Nanobody substitutions against a helix-turn-helix protein

The surface the nanobody covered ran across helices, their adjoining loops and a strand, with greasy side chains set among charged ones. It belonged to a helix-turn-helix protein from the Rhizobium/Agrobacterium group, possibly a single domain of it. Every structure and binding change described here was computed, and none was observed in an experiment.

Target sequence: MITAAQIRGARAMIGLSLEELSTASNLPVSAVAAVETEDAAPASNIVHALKAALEAHGIVFLASGNLDAGGPGIRLKLRDDEDDGIRPENLNSTNDD

Starting nanobody: QVQLQESGGGLVQAGGSLRLSCAASGRTSSLMIMGWFRQAPGKEREFVATVFLISGFLVYADFVKGRFTLSRDNAKNMVYLQMNSLKPEDTAVYYCGARRFALFVRNPEEYDYWGQGTQVTVSS

Backbone model:
Amino acid sequence: MITAAQIRGARAMIGLSLEELSTASNLPVSAVAAVETEDAAPASNIVHALKAALEAHGIVFLASGNLDAGGPGIRLKLRDDEDDGIRPENLNSTNDD
Amino acid sequence: QVQLQESGGGLVQAGGSLRLSCAASGRTSSLMIMGWFRQAPGKEREFVATVFLISGFLVYADFVKGRFTLSRDNAKNMVYLQMNSLKPEDTAVYYCGARRFALFVRNPEEYDYWGQGTQVTVSS
């Protein structure tokens, strides 16, 4: 389950205002703000809507306990990285698209 | 490899309108965002508007105040900036920018690709 800190960090990384995330997630601004400030335990449907909106706008949420080299976090989606498993350019001089 | 080509700039009287176009070519399927920035003489490059290419979600700078509308034509890989109610302070070179990541979408230093710019001059 993703955390308030992950949501806050994801929004900040993209650079969306609370109002913009409210619009993108179809939630009231007060609901978005409440999740990010941890003022109350939010309903799971609100958290899921925020997660979905942030994922639609280029965020990948990372959970701990996997075989990767880190704990929970956020990563930016790279559309070409999800295709065929091989990066288009793995050489330093040509890794620009 | 993405190339961006702006067009539609020119001279217009205050209160007038212009429509800027940006054509993207190359590996455009890798792009997450495309947008517009502007640079007036003696100022730093300033965010105007951007669109998330998958969702169509739009982000505008506060100074736009509904005067500018960003739109896109997915079939032609085109992004448009309709500028209405133009003021002399809108005079600038307008740049189309694009990025593979949705990171700090208002920050010009984070964009990967730029066009050459198109001059917009608004006379009083």

Numbering runs sequentially along each chain, with no antibody scheme. At the start, the binder's CDR1 loop met target R79, CDR2 lay mainly over target I14, L16, E20, T23, A24 and H57, and CDR3 reached target M13 to G15, E20 and L76 to L78. Each candidate was built on the best design so far, the incumbent, and compared with it. Substitutions always refer to the binder.

For L58→P/V105→I, the predicted binding outlook was positive. Position 58 in CDR2 had no steady target contact as either leucine or proline. In CDR3, I105 kept the valine's backbone hydrogen bond and packing with target I14. Isoleucine may have filled that nonpolar site more fully, or proline may have stiffened its loop, but neither was tested alone. This candidate became the incumbent.

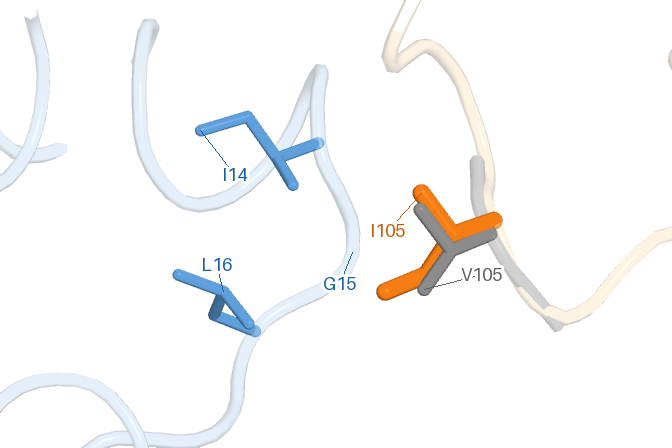
V105→I beside target I14, G15 and L16, with the old side chain gray, the new one orange and target residues blue. Here and below, any dashes link polar atoms that lie close in one sampled model; some don't hold up in repeat predictions, and the text doesn't count them.

The V59→Y candidate's modelled grip was far looser than before, and it was dropped. The CDR2 valine had rested against target E20; tyrosine also reached target L16 and H57, hydrogen bonding to the histidine. Meanwhile binder F52 lost target L16, and binder S55 lost both its bond and its packing with H57. The large ring apparently won its contacts by displacing its neighbours.

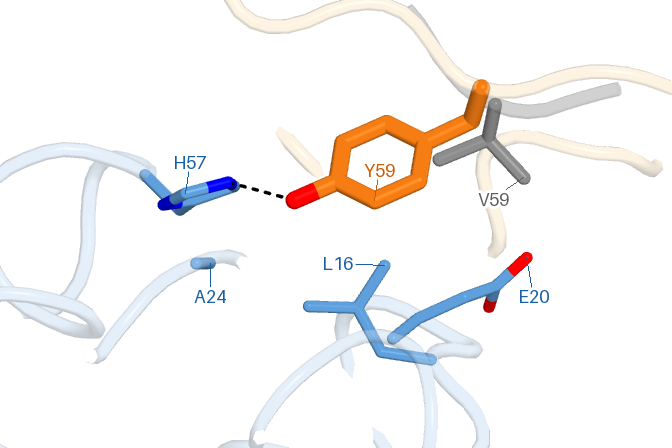
V59→Y with target L16, E20, A24 and H57.

The F57→L candidate was predicted to bind about as well as the incumbent, which stayed in place. The CDR2 phenylalanine had lain across target E20, T23, A24 and H57, whereas leucine touched only T23 and H57. The ring's extra reach therefore seemed to contribute little.

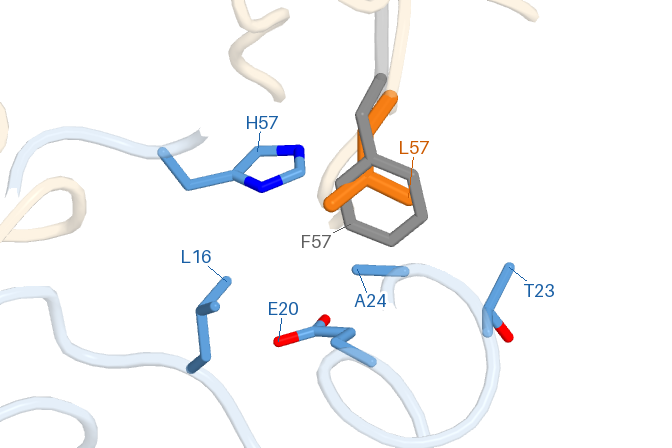
F57→L with target L16, E20, T23, A24 and H57.

With S29→Y/F57→L/F104→N, the modelled complex seemed more tightly bound. In CDR1, Y29 kept the backbone hydrogen bond to target R79 and added packing against target D81. Binder L57 again touched target T23 and H57. In CDR3, N104 gave up the phenylalanine's packing on target M13 but retained the backbone bonds to M13 and I14. Since F57→L had looked neutral alone, the gain plausibly involved the other positions, though neither was isolated. All three substitutions entered the incumbent.

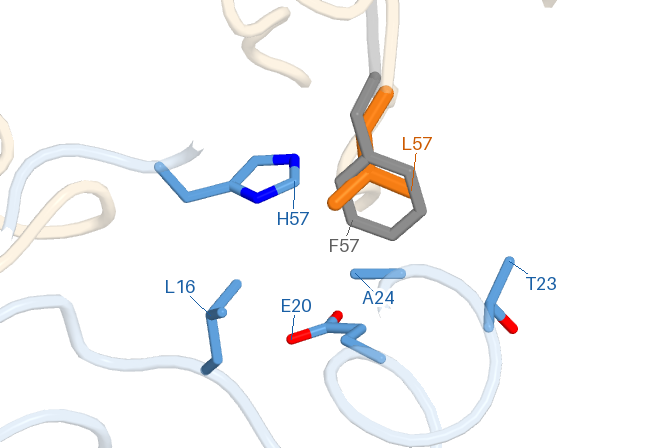
F57→L with target L16, E20, T23, A24 and H57.

Next R27→S/F101→L/A102→G was examined, and predicted binding was diminished. Serine at 27 in CDR1 lost the arginine's salt bridge to target D80. In CDR3, L101 held target L76 and L78 but no longer K77, while position 102 only grazed the target as either alanine or glycine. Binder L31 also lost its backbone bond to target R79. A weaker hold on this stretch of the target could explain the decline, and the candidate was set aside.

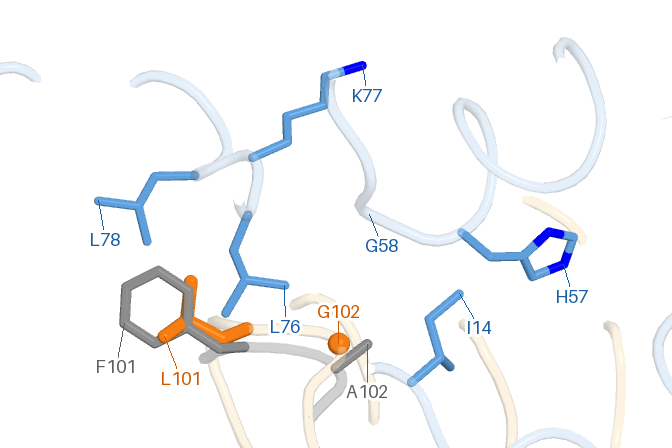
F101→L/A102→G with target I14, H57, G58, L76, K77 and L78.

Y29→V/L57→Y/L103→T was predicted to be strongly affinity-reducing and was not kept. V29 preserved the tyrosine's contacts with target R79 and D81. Y57 added packing on target E20 and A24 and a hydrogen bond to the E20 backbone, and binder R27 gained packing on D81, but binder S55 stopped packing on target H57. In CDR3, T103 still touched target M13 and L76, although a small polar residue probably suited these greasy partners less than leucine did. The contacts alone did not explain so large a loss.

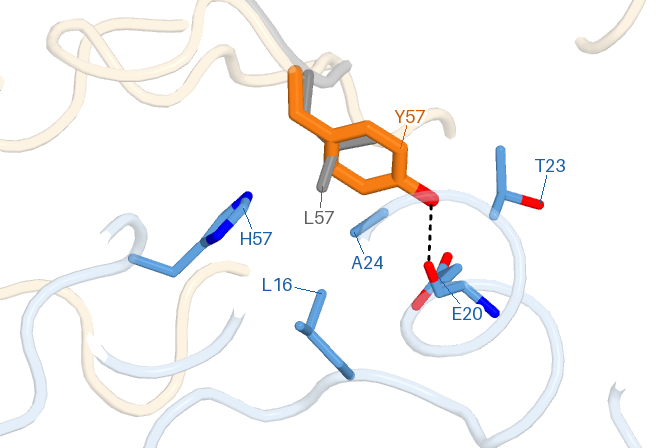
L57→Y with target L16, E20, T23, A24 and H57.

For I105→Y, the computed binding outlook was strongly negative, so isoleucine stayed. Tyrosine kept the backbone bond to target I14 but stopped packing on it, lying instead against target G15 and L16 and hydrogen bonding to E20. Binder R106 lost its bond to the G15 backbone, and binder S55 its packing on target H57, while binder I54 picked up target A56. The ring was probably too big for the spot that valine and isoleucine had occupied.

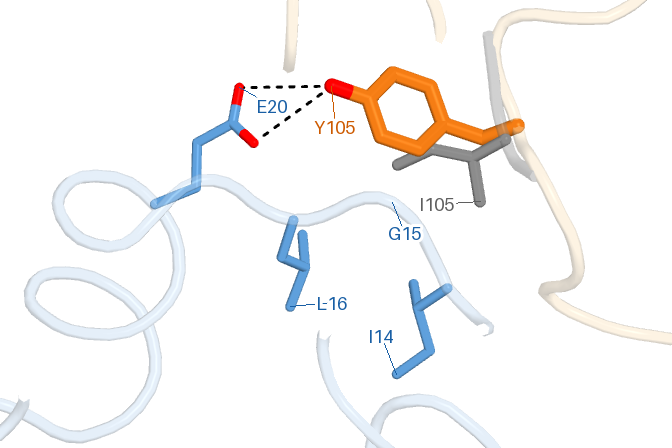
I105→Y with target I14, G15, L16 and E20.

The predicted grip of Y29→V/L103→D/N104→W was much looser than the incumbent's, and the candidate was discarded. It could not be placed on the target with confidence, so its contacts were unknown. Aspartate would have put a charge where binder L103 had packed on target M13 and L76, a likely penalty. Tryptophan also added bulk where binder N104 had bonded to the target backbone, and the effects could not be separated.

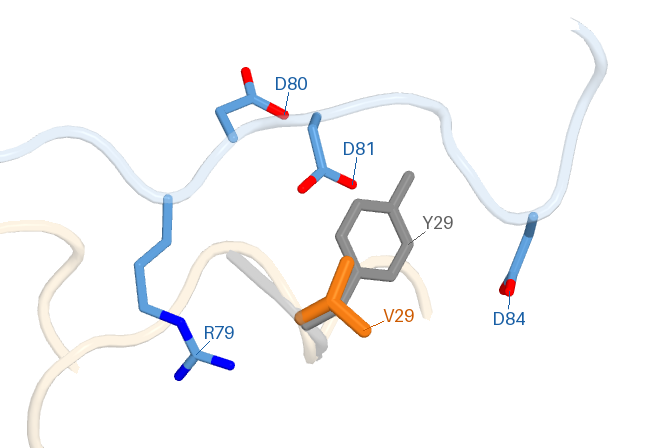
Y29→V, laid onto the earlier design's pose, with target R79, D80, D81 and D84.

The S55→H/R100→N candidate was expected to bind far less avidly than the incumbent and went no further. The CDR2 serine had hydrogen bonded to target H57. Histidine bonded to the backbone of target A56 instead, packing on both residues. Binder F52 lost target L16, and binder L57 lost target T23 and H57, suggesting that the larger side chain had pushed CDR2 out of place. Position 100 in CDR3 only brushed the target before and after.

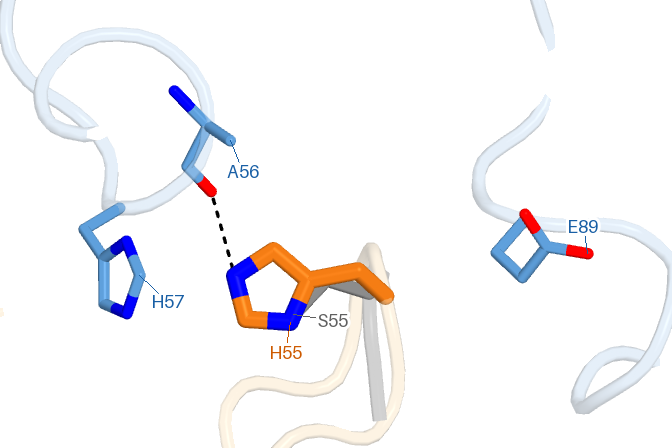
S55→H, with the old binder laid onto the new pose, near target A56, H57 and E89.

With R99→Q, the complex was predicted to be more tightly bound, and glutamine was carried forward. Neither residue at this CDR3 position made a steady target contact, so the contacts offered no explanation. Removing a positive charge might have altered the loop's shape or its longer-range electrostatics.

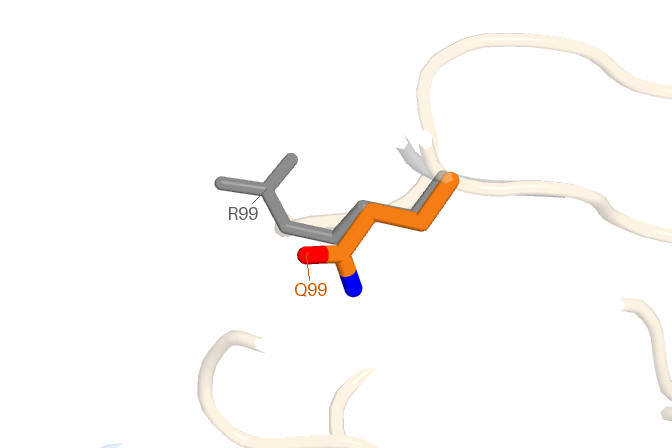
R99→Q, with no target residue close enough to be drawn.

When F52→G was examined, predicted binding fell, and the phenylalanine was retained. Its ring in CDR2 had packed against target I14, L16 and H57, whereas glycine made no steady contact. Binder M32, I54 and L57 gained target H57, A56 and L16 respectively, but I54 left target R79 and binder S55 no longer packed on H57. These rearrangements apparently could not replace a ring covering a largely nonpolar patch.

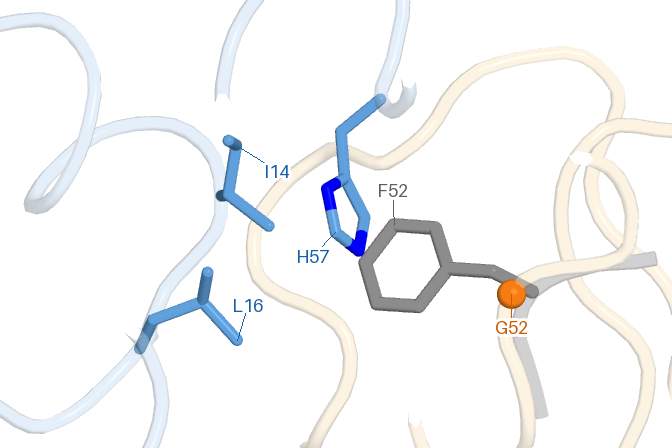
F52→G with target I14, L16 and H57.

S55→G/R100→K was modelled as affinity-reducing and was rejected. Glycine lost the serine's bond and packing with target H57, while K100 newly packed on target L78. Binder I54 and G56 engaged target A56, and binder L57 traded target H57 for A24. Binder F52 also lost target L16, and binder Y29 its bond to target R79. Both replacements of S55 had thus accompanied a rearranged CDR2, hinting that serine anchored the loop, although position 100 had changed each time too.

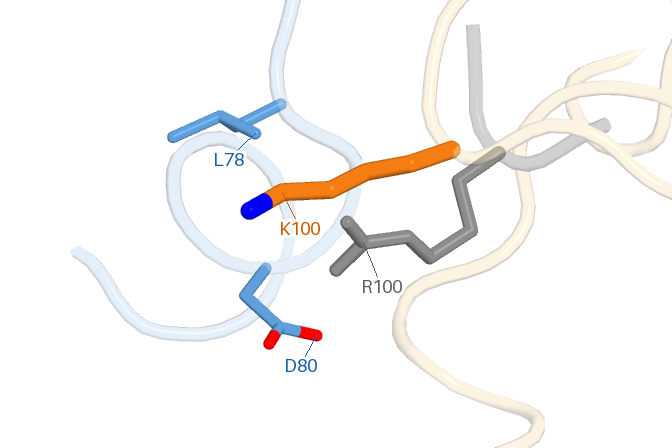
R100→K with target L78 and D80.

For Y29→K, the predicted binding outlook was neutral, and tyrosine stayed. In this incumbent, Y29 held only its backbone bond to target R79, which lysine preserved. A bond made through the backbone can tolerate very different side chains, and the added charge found no steady partner among the nearby acidic target residues.

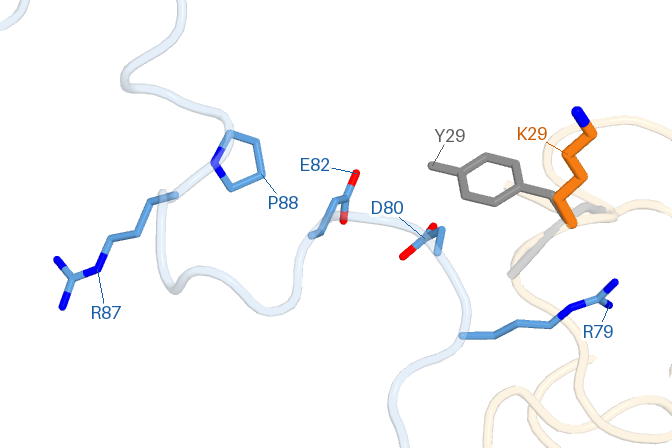
Y29→K with target R79, D80, E82, R87 and P88.

The modelled grip of Y29→S/F101→L/N104→G was about the same as before, leaving the incumbent unchanged. S29 kept the backbone bond to target R79, and G104 those to target M13 and I14. L101 again packed on target L76 and L78 without K77. Leucine thus seemed adequate at 101, which pointed tentatively to R27→S or A102→G as the source of the earlier decline.

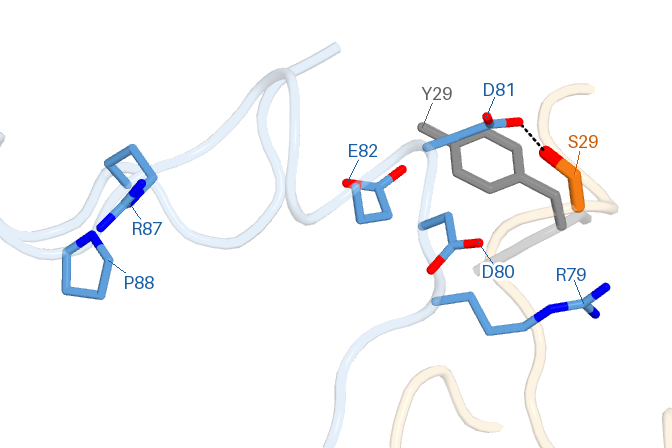
Y29→S with target R79, D80, D81, E82, R87 and P88.

The Y29→F/F52→L candidate was predicted to bind much less avidly than the incumbent and was dropped. The binder shifted on the target, and F29 lacked the tyrosine's bond to target R79. L52 kept target L16 and H57 but lost I14, and binder S55 lost its packing on H57. Leucine may have been a poor stand-in for the ring, yet even glycine at 52 had cost less, so the shift or the change at 29 may also have mattered.

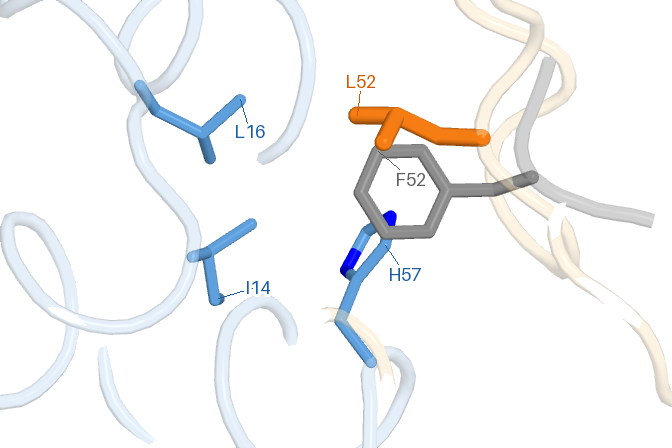
F52→L with target I14, L16 and H57.

With F52→L/V59→N/R100→K, the computed complex seemed far more loosely bound, and the candidate was not kept. No reliable pose emerged. The substitutions removed the ring that had covered target I14, L16 and H57 and put a polar amide where valine had met target E20. Disturbing both CDR2 sites was a plausible cause, though the lysine's share was unknown.

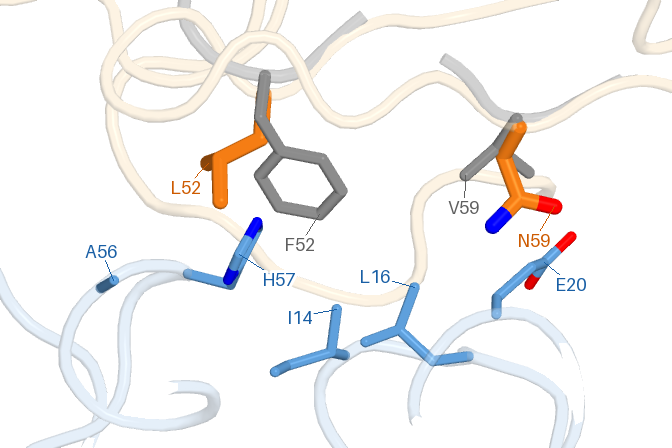
F52→L/V59→N, laid onto the earlier design's pose, with target I14, L16, E20, A56 and H57.

Here L57→F/V59→Q/R100→L was examined, and predicted binding was greatly diminished, so the incumbent stood. Again the binder's placement was too uncertain to yield contacts. Phenylalanine at 57 had been tolerated earlier, and R100 had only grazed target K77. Suspicion therefore fell on the loss of binder V59 beside target E20, in keeping with the other replacements there, though glutamine was never tested alone.

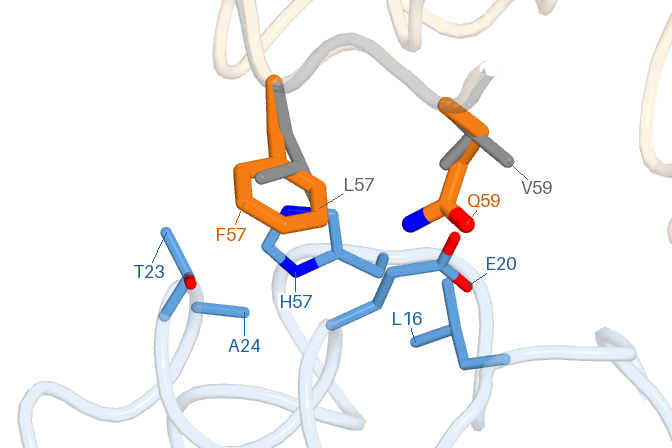
L57→F/V59→Q, laid onto the earlier design's pose, with target L16, E20, T23, A24 and H57.

The best design overall carried S29→Y/F57→L/L58→P/R99→Q/F104→N/V105→I. It was predicted to bind far better than the starting nanobody, with a confidently modelled interface.

Final nanobody: QVQLQESGGGLVQAGGSLRLSCAASGRTYSLMIMGWFRQAPGKEREFVATVFLISGLPVYADFVKGRFTLSRDNAKNMVYLQMNSLKPEDTAVYYCGAQRFALNIRNPEEYDYWGQGTQVTVSS

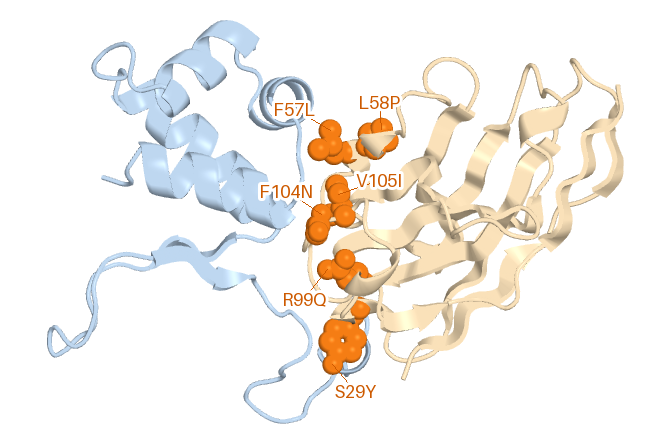
The whole final complex, with the target pale blue, the binder pale orange and side chains that differ from the start as orange spheres.

For this target, the predictions favored a close fit of mostly nonpolar side chains around its I14, L16 and H57. In CDR2, that meant an aromatic ring at binder 52, a small hydrogen-bonding serine at 55, a compact valine at 59, and leucine or phenylalanine at 57. In CDR3, it meant a branched aliphatic residue at 105 against target I14, leucine at 103 against target M13 and L76, and phenylalanine or perhaps leucine at 101 against target L76 and L78. Binder R106 supplied a salt bridge to target E20 and a bond to the G15 backbone, while binder L31, M32 and I54 held target R79, though none of these four was varied.

Binder positions 29 and 104 bonded through their backbones and accepted several side chains, and away from the contacts glutamine was preferred to arginine at 99. The predictions argued against tyrosine at 59 or 105 and against stripping the ring from 52. Less certainly, because other substitutions came along, they also disfavored replacing S55 or putting polar residues at 59 or 103. New contacts tended to be a poor trade when they cost the neighbouring residues their own.